# Mutating a nanobody against a metal-sulfur cluster assembly factor

The target is a metal-sulfur cluster assembly factor from Pallidibacillus.

Target sequence: MTIEDKIYEELKFVFDPEFGVSIVDLGYIYQLHVDEQYNVKITMTCISESVQIQDWLKSGVEFAVASVDGIKSVTVELVSEPKWNPSMMKKSIKNELIGIKEK

Starting nanobody, numbered sequentially: QVQLQESGGGLVQPGGSLRLSCAASGRTSSRYQSSWFRQAPGKEREFVAVAQARGHNTFYADSVQGRFTVSRDDAKNTVYLQMNSLKPEDTAVYYCAITLAEDSDSGRRYWGQGTQVTVSA

Co-folded model of the target and the binder:
């Protein structure tokens, strides 16, 4: 299991507060990079426009990644581009959530 | 399947304190999100507080920040909401919720039945 796999395993348990779904499966994680010194950079988004919720989720990601043995540092960048859309969700949850919003 | 039962509600004077409990039964993981919501008569249910499993990663609605604290006791499978400096505006039915993920699931939220909190002179 790669270090990246271990990071994603931890991120699985960071849940969006509104949908109650793993942020990994919602497609919030756009990029994950681990350098040779085990510094981690993550680019992510979130559906909520609340700065307070955004900061809370960013912090949740930081805590989750920092819990993986061997990680030296974590930098999380919250971005608005590309704009999140439902096609970014894991297929298994898309039909359940999309049935509420669109066809 | 997880079942949640809230307790600890009641009638209290302004400025008082209450501690709500949310006991979980059934198989649960320690890696869960816990949250509290409330609903006052004639209003929509509103968010109160949330905690992720790791790092004491908590978030509170502005209306309760500094007065309410979430905590958990894994040995008792119980989540708590400590409510201090209660105001009449805090009067509502309080619901706990737990979000779990399993190998095949992206997350599922389970809800309690609610417990009444009434703050009045």
């Amino acid at each position: 299991m790669t270090i990246e796999d271990k990071i994603y395993e931890e991120l699985k348990f960071v849940f969006d507060p509104e949908f109650g779904v793993s942020i990994v499966d919602l497609g919030y994680i756009y990029q994950l990079h681990v350098d040779e010194q085990y510094n981690v950079k993550i680019t992510m988004t979130c559906i909520s426009e609340s700065v307070q919720i955004q900061d809370w989720l960013k912090s949740g990601v930081e805590f989750a990644v920092a819990s993986v043995d061997g990680i030296k540092s974590v930098t999380v960048e919250l971005v608005s581009e590309p704009k999140w859309n439902p096609s970014m969700m894991k297929k298994s949850i898309k039909n359940e959530l999309i049935g509420i919003k669109e066809k | 399947q997880v079942q949640l039962q809230e307790s600890g509600g009641g009638l209290v004077q302004p400025g008082g304190s209450l501690r709500l409990s949310c006991a979980a039964s059934g198989r649960t993981s320690s890696r869960y999100q816990s949250s509290w919501f409330r609903q006052a008569p004639g209003k929509e249910r509103e968010f109160v507080a949330v905690a992720q499993a790791r790092g004491h990663n908590t978030f509170y609605a502005d209306s309760v920040q500094g007065r309410f604290t979430v905590s958990r006791d894994d040995a008792k499978n119980t989540v708590y909401l400590q409510m201090n400096s209660l105001k009449p505006e805090d009067t509502a039915v309080y619901y706990c919720a737990i979000t779990l993920a399993e190998d095949s699931d992206s997350g599922r939220r389970y809800w309690g039945q609610g417990t009444q909190v009434t703050v009045s002179a």

All structures and binding effects here are computed predictions, not experimental measurements.

## Step 1: N57S/S104Y

This pair is predicted to be very damaging. Binder N57, in CDR2, lies against target W56 and F63 and hydrogen-bonds to W56 through its backbone, while S104 in CDR3 has no steady partner. The mutant cannot be placed reliably, and either mutation could be responsible.

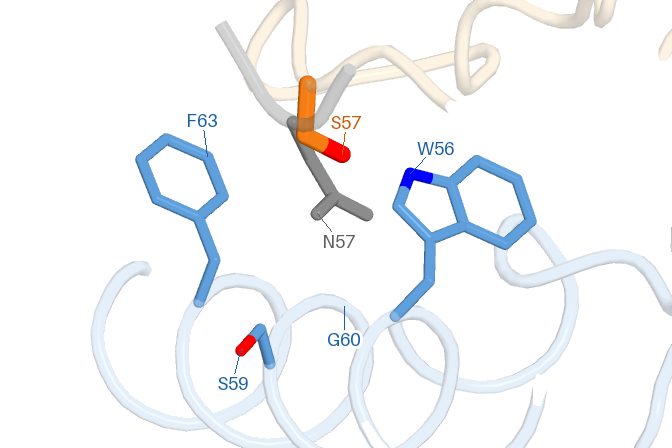
N57S near target W56 and F63, with the old side chain gray, the new one orange and target residues blue. Here and below, any dashes link polar atoms that lie close in one sampled model; the text follows the consensus of the predictions, so the two can differ.

## Step 2: H56G

H56G is predicted to be neutral. Neither histidine nor glycine at this CDR2 position holds a steady target contact, and the neighbors' lost contacts (binder R54 with target S67, binder N57 with target W56) apparently cost little. The baseline stays.

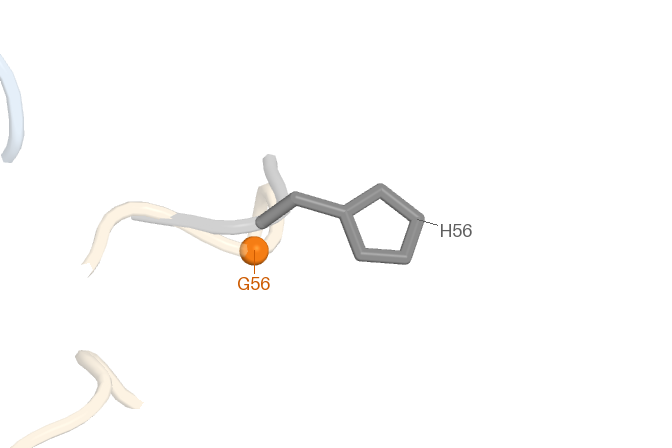
H56G, with no target residue close enough to draw.

## Step 3: Q52D/N57S

These CDR2 mutations are predicted to be tolerated, without displacing the baseline. The shorter D52 keeps target W56 but loses V14 and a hydrogen bond to the F15 backbone. Binder S57 hydrogen-bonds to W56 but leaves F63. New contacts from binder A53 and H56, to target F15 and F63 respectively, may compensate.

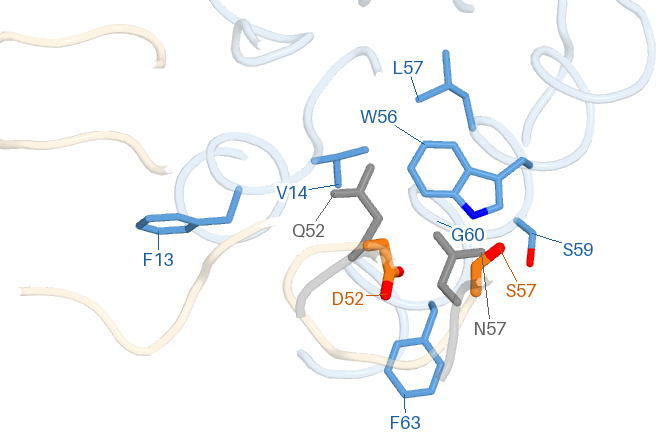
Q52D/N57S near target V14, W56 and F63.

## Step 4: G55L/N57Y

The modelled interaction gets weaker. Binder G55 only grazes target F63, and N57 sits against W56 and F63. Two bigger side chains might crowd this part of CDR2, but there is no dependable pose to confirm that.

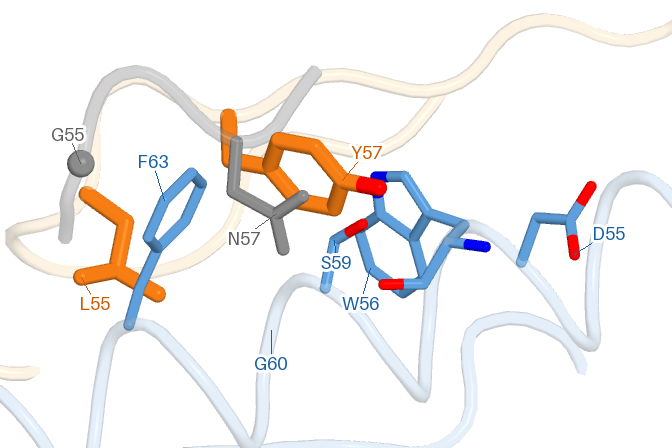
G55L/N57Y near target W56 and F63.

## Step 5: Q33V

Q33V is far inferior by the score. Binder Q33, in CDR1, rests against target F15 and hydrogen-bonds to its backbone. Valine is shorter and its side chain cannot make that bond, which may explain why no convincing complex emerges.

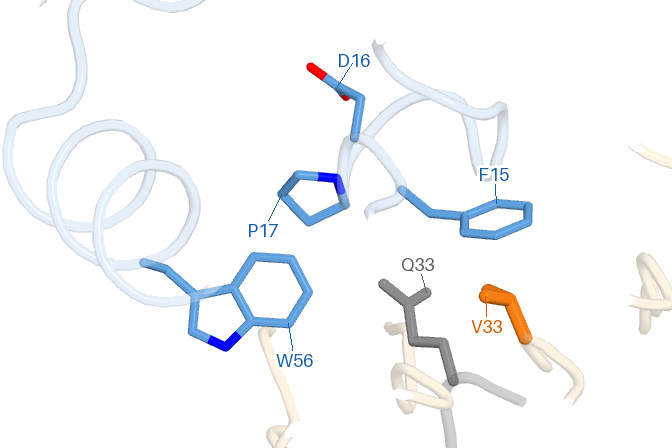
Q33V near target F15, D16 and P17.

## Step 6: Q33L

Leucine is also predicted to be strongly deleterious, again with no reliable pose. It is closer to glutamine in size but lacks the amide, so the backbone of the target's F15 loop probably needs a polar partner here.

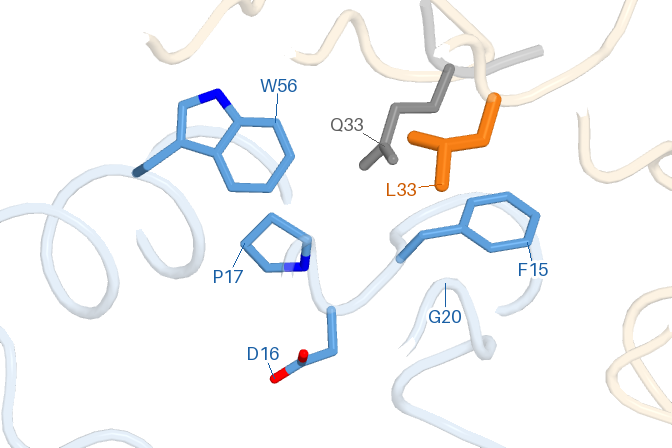
Q33L near target F15, D16 and P17.

## Step 7: Q52D/T99S

This pair is predicted to be beneficial and becomes the baseline. Binder D52 retains only target W56. In CDR3, S99 keeps threonine's contacts with target F15 and G20 and adds a hydrogen bond to the G20 backbone.

The pose also shifts. Binder Q33 moves its hydrogen bond from the target's F15 backbone to that of D16, and binder V50 reaches target P17. Binder N57 trades its bond to target W56 for one to S59. Dropping threonine's methyl may let the loop settle closer, but neither mutation is tested alone.

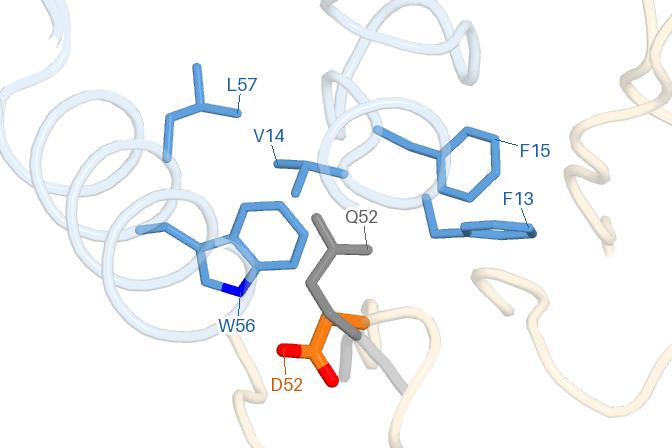
Q52D near target V14, F15 and W56.

## Step 8: R54Y

With R54Y the modelled interaction gets stronger, and the mutation is carried forward. In the shifted pose, this CDR2 arginine touches only target F63, having lost its original salt bridge to E10. Tyrosine lies against target E10, F13, F63 and A64 and hydrogen-bonds to both the side chain and backbone of E10. A ring with a polar tip seems well suited to an aromatic patch with an acidic edge. Binder H56 also gains a hydrogen bond to target S59.

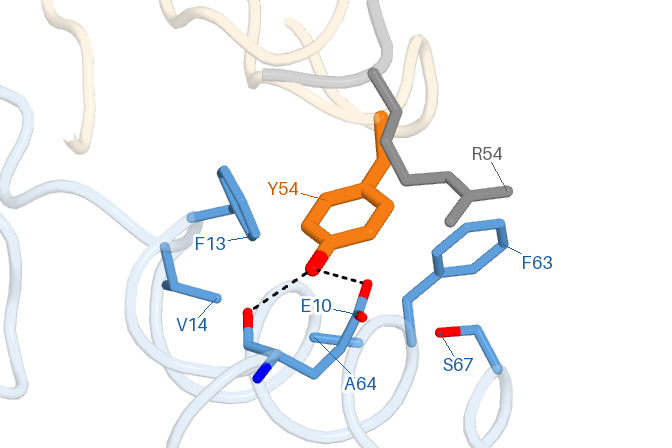
R54Y among target E10, F13, F63 and A64.

## Step 9: N57S

Alone, N57S is predicted to be neutral, so the baseline keeps asparagine. Serine still touches target W56 but loses the hydrogen bond to target S59, which therefore looks dispensable. This hints that S104Y was the problem in step 1, although the background differs.

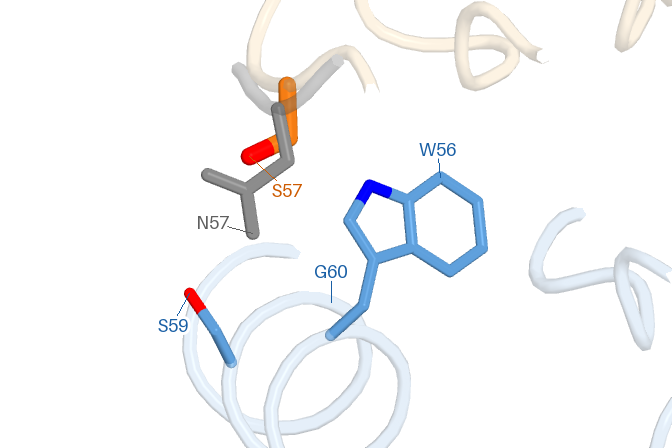
N57S near target W56 and S59.

## Step 10: D52T/N57F

The pair is predicted to be severely damaging. Binder D52 and N57 both touch target W56, and N57 also bonds to S59. No trustworthy pose is found. Together with step 4, this casts suspicion on aromatics at position 57, though both were tested alongside another mutation.

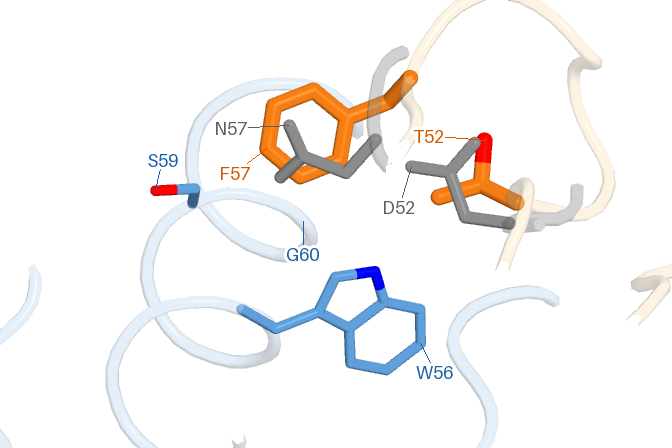
D52T/N57F near target W56 and S59.

## Step 11: H56F/S99Y

By the score, this variant is far inferior. Binder F56 keeps target F63 but cannot make histidine's hydrogen bond to S59. Binder Y99 keeps target F15 and G20 and reaches P17, bonding to its backbone instead of G20's. Binder Q33 switches back to the F15 backbone, and Y54 loses its packing against target E10. The bulky tyrosine may disturb the fit, but the contacts do not clearly explain so large a drop.

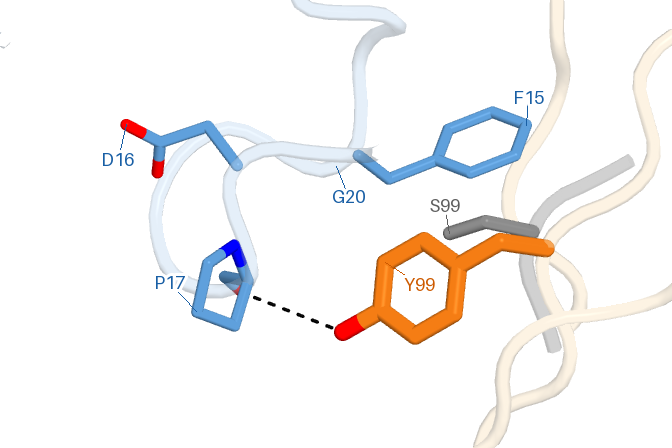
S99Y near target F15, P17 and G20.

## Step 12: D52V/Y54F

Here the modelled interaction gets much weaker. Phenylalanine lacks the hydroxyl that binder Y54 offers target E10, and valine puts a branched, nonpolar group in place of D52 beside target W56. Either could matter: the pose is uncertain, and step 10 also involved a β-branched residue at position 52.

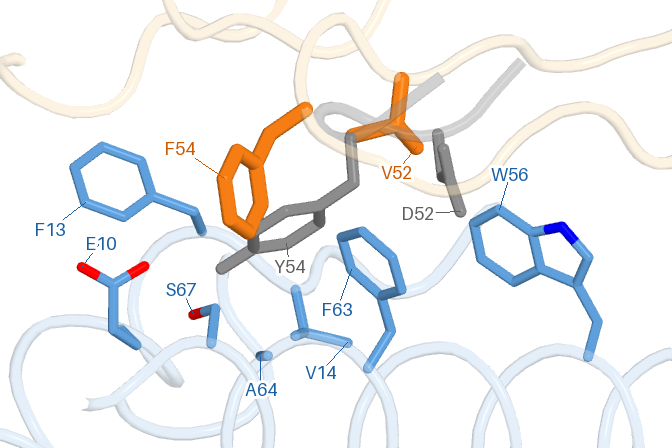
D52V/Y54F near target E10, F13, W56 and F63.

## Step 13: R31A/S99K

A large deleterious effect is predicted. Alanine removes the CDR1 arginine that forms a salt bridge with target E10 and leans on F13. Lysine puts a long, charged chain where binder S99 fits against target F15 and G20. With no credible pose, their effects cannot be separated.

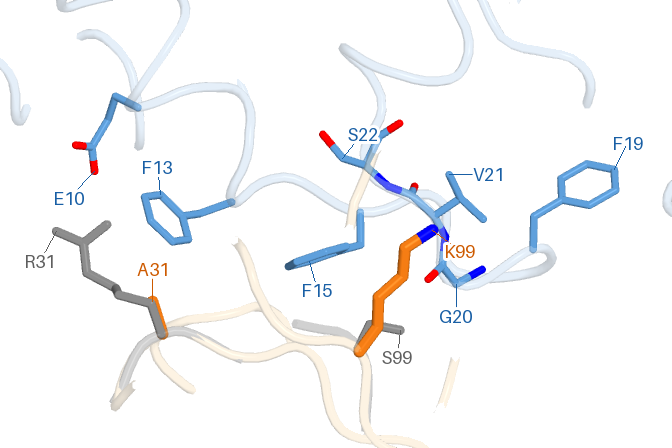
R31A/S99K laid onto the earlier design's pose, near target E10, F13, F15 and G20.

## Step 14: A101I/G107S

These CDR3 mutations are predicted to be advantageous, and both join the baseline. Binder I101 meets the same target residues as alanine (K12, F13 and F15), presumably with more nonpolar surface. Binder S107 keeps glycine's backbone hydrogen bond to target D25, adds bonds to D25 and the S22 backbone, and nestles against F15, V21 and S22. Binder D105 gains a salt bridge with target K12, though it also approaches the like-charged E9. Either mutation, or both, may supply the gain.

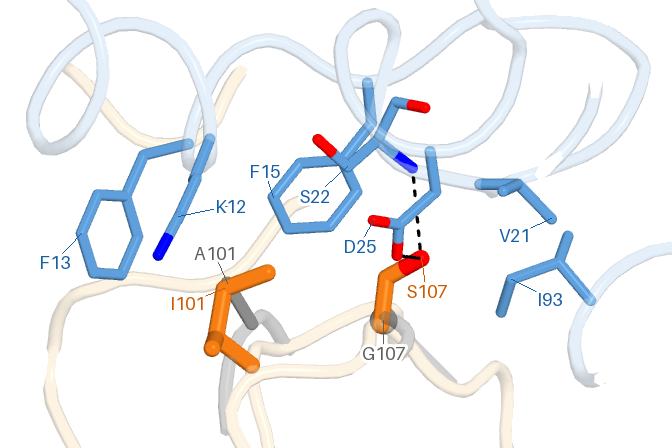
A101I/G107S near target K12, F13, F15, S22 and D25.

## Step 15: Q33L/S99K

This combination is predicted to be highly damaging, and its placement is unreliable. It removes the side chains through which binder Q33 and S99 bond to the backbone of target D16 and G20. Q33L was already costly alone, so this says little more about lysine.

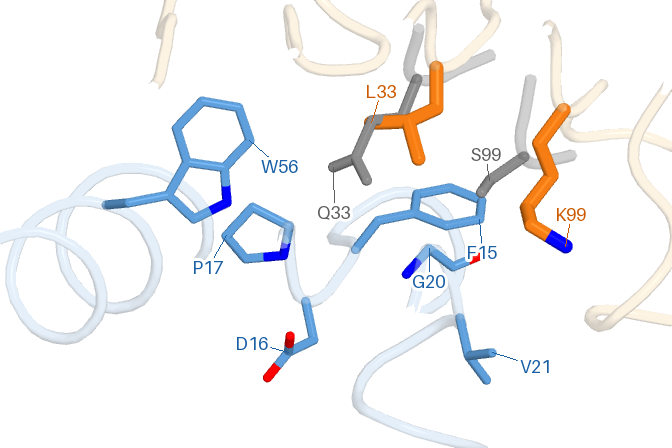
Q33L/S99K near target F15, D16 and G20.

## Step 16: S99N/L100V

The variant is inferior by the score. Binder N99 still touches target F15 and G20 but loses the G20 hydrogen bond, while V100, like leucine, only brushes F15. Binder Q33 loses its bond to target D16, and S107 its packing against F15 and S22. Asparagine may be too large here, although L100V could contribute.

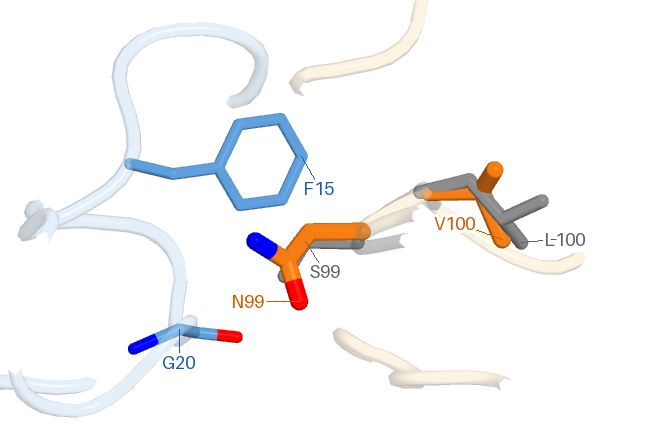
S99N/L100V near target F15 and G20.

## What the predictions favor

The best design comes from step 14 and carries Q52D/R54Y/T99S/A101I/G107S. It is far superior to the start by the score, with a confidently modelled interface.

Final sequence: QVQLQESGGGLVQPGGSLRLSCAASGRTSSRYQSSWFRQAPGKEREFVAVADAYGHNTFYADSVQGRFTVSRDDAKNTVYLQMNSLKPEDTAVYYCAISLIEDSDSSRRYWGQGTQVTVSA

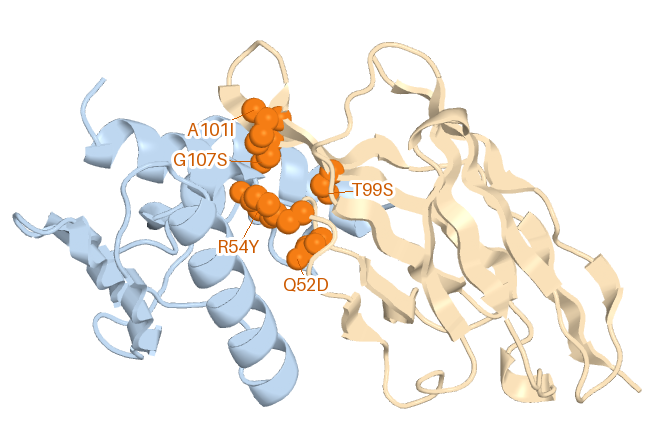
The final complex, with the target pale blue, the binder pale orange and side chains that differ from the start as orange spheres.

Along the target loop from F15 to S22, the predictions favor polar side chains that can hydrogen-bond to backbone: glutamine at binder position 33 and serines at 99 and 107, with R109 reaching target E18 and F19. Binder I101 supplies nonpolar cover for target F13 and F15.

Around target E10, F13 and F63, they favor tyrosine at binder position 54, the only gain traced to a single mutation, alongside R31 and its salt bridge. Target W56 is covered by binder V50, D52, N57 and F59, with serine also tolerated at 57.

Avoid valine or leucine at binder position 33. Larger residues at 99, aromatics at 57, β-branched residues at 52, and losing R31 or the Y54 hydroxyl also look unfavorable, but that evidence comes only from paired mutations.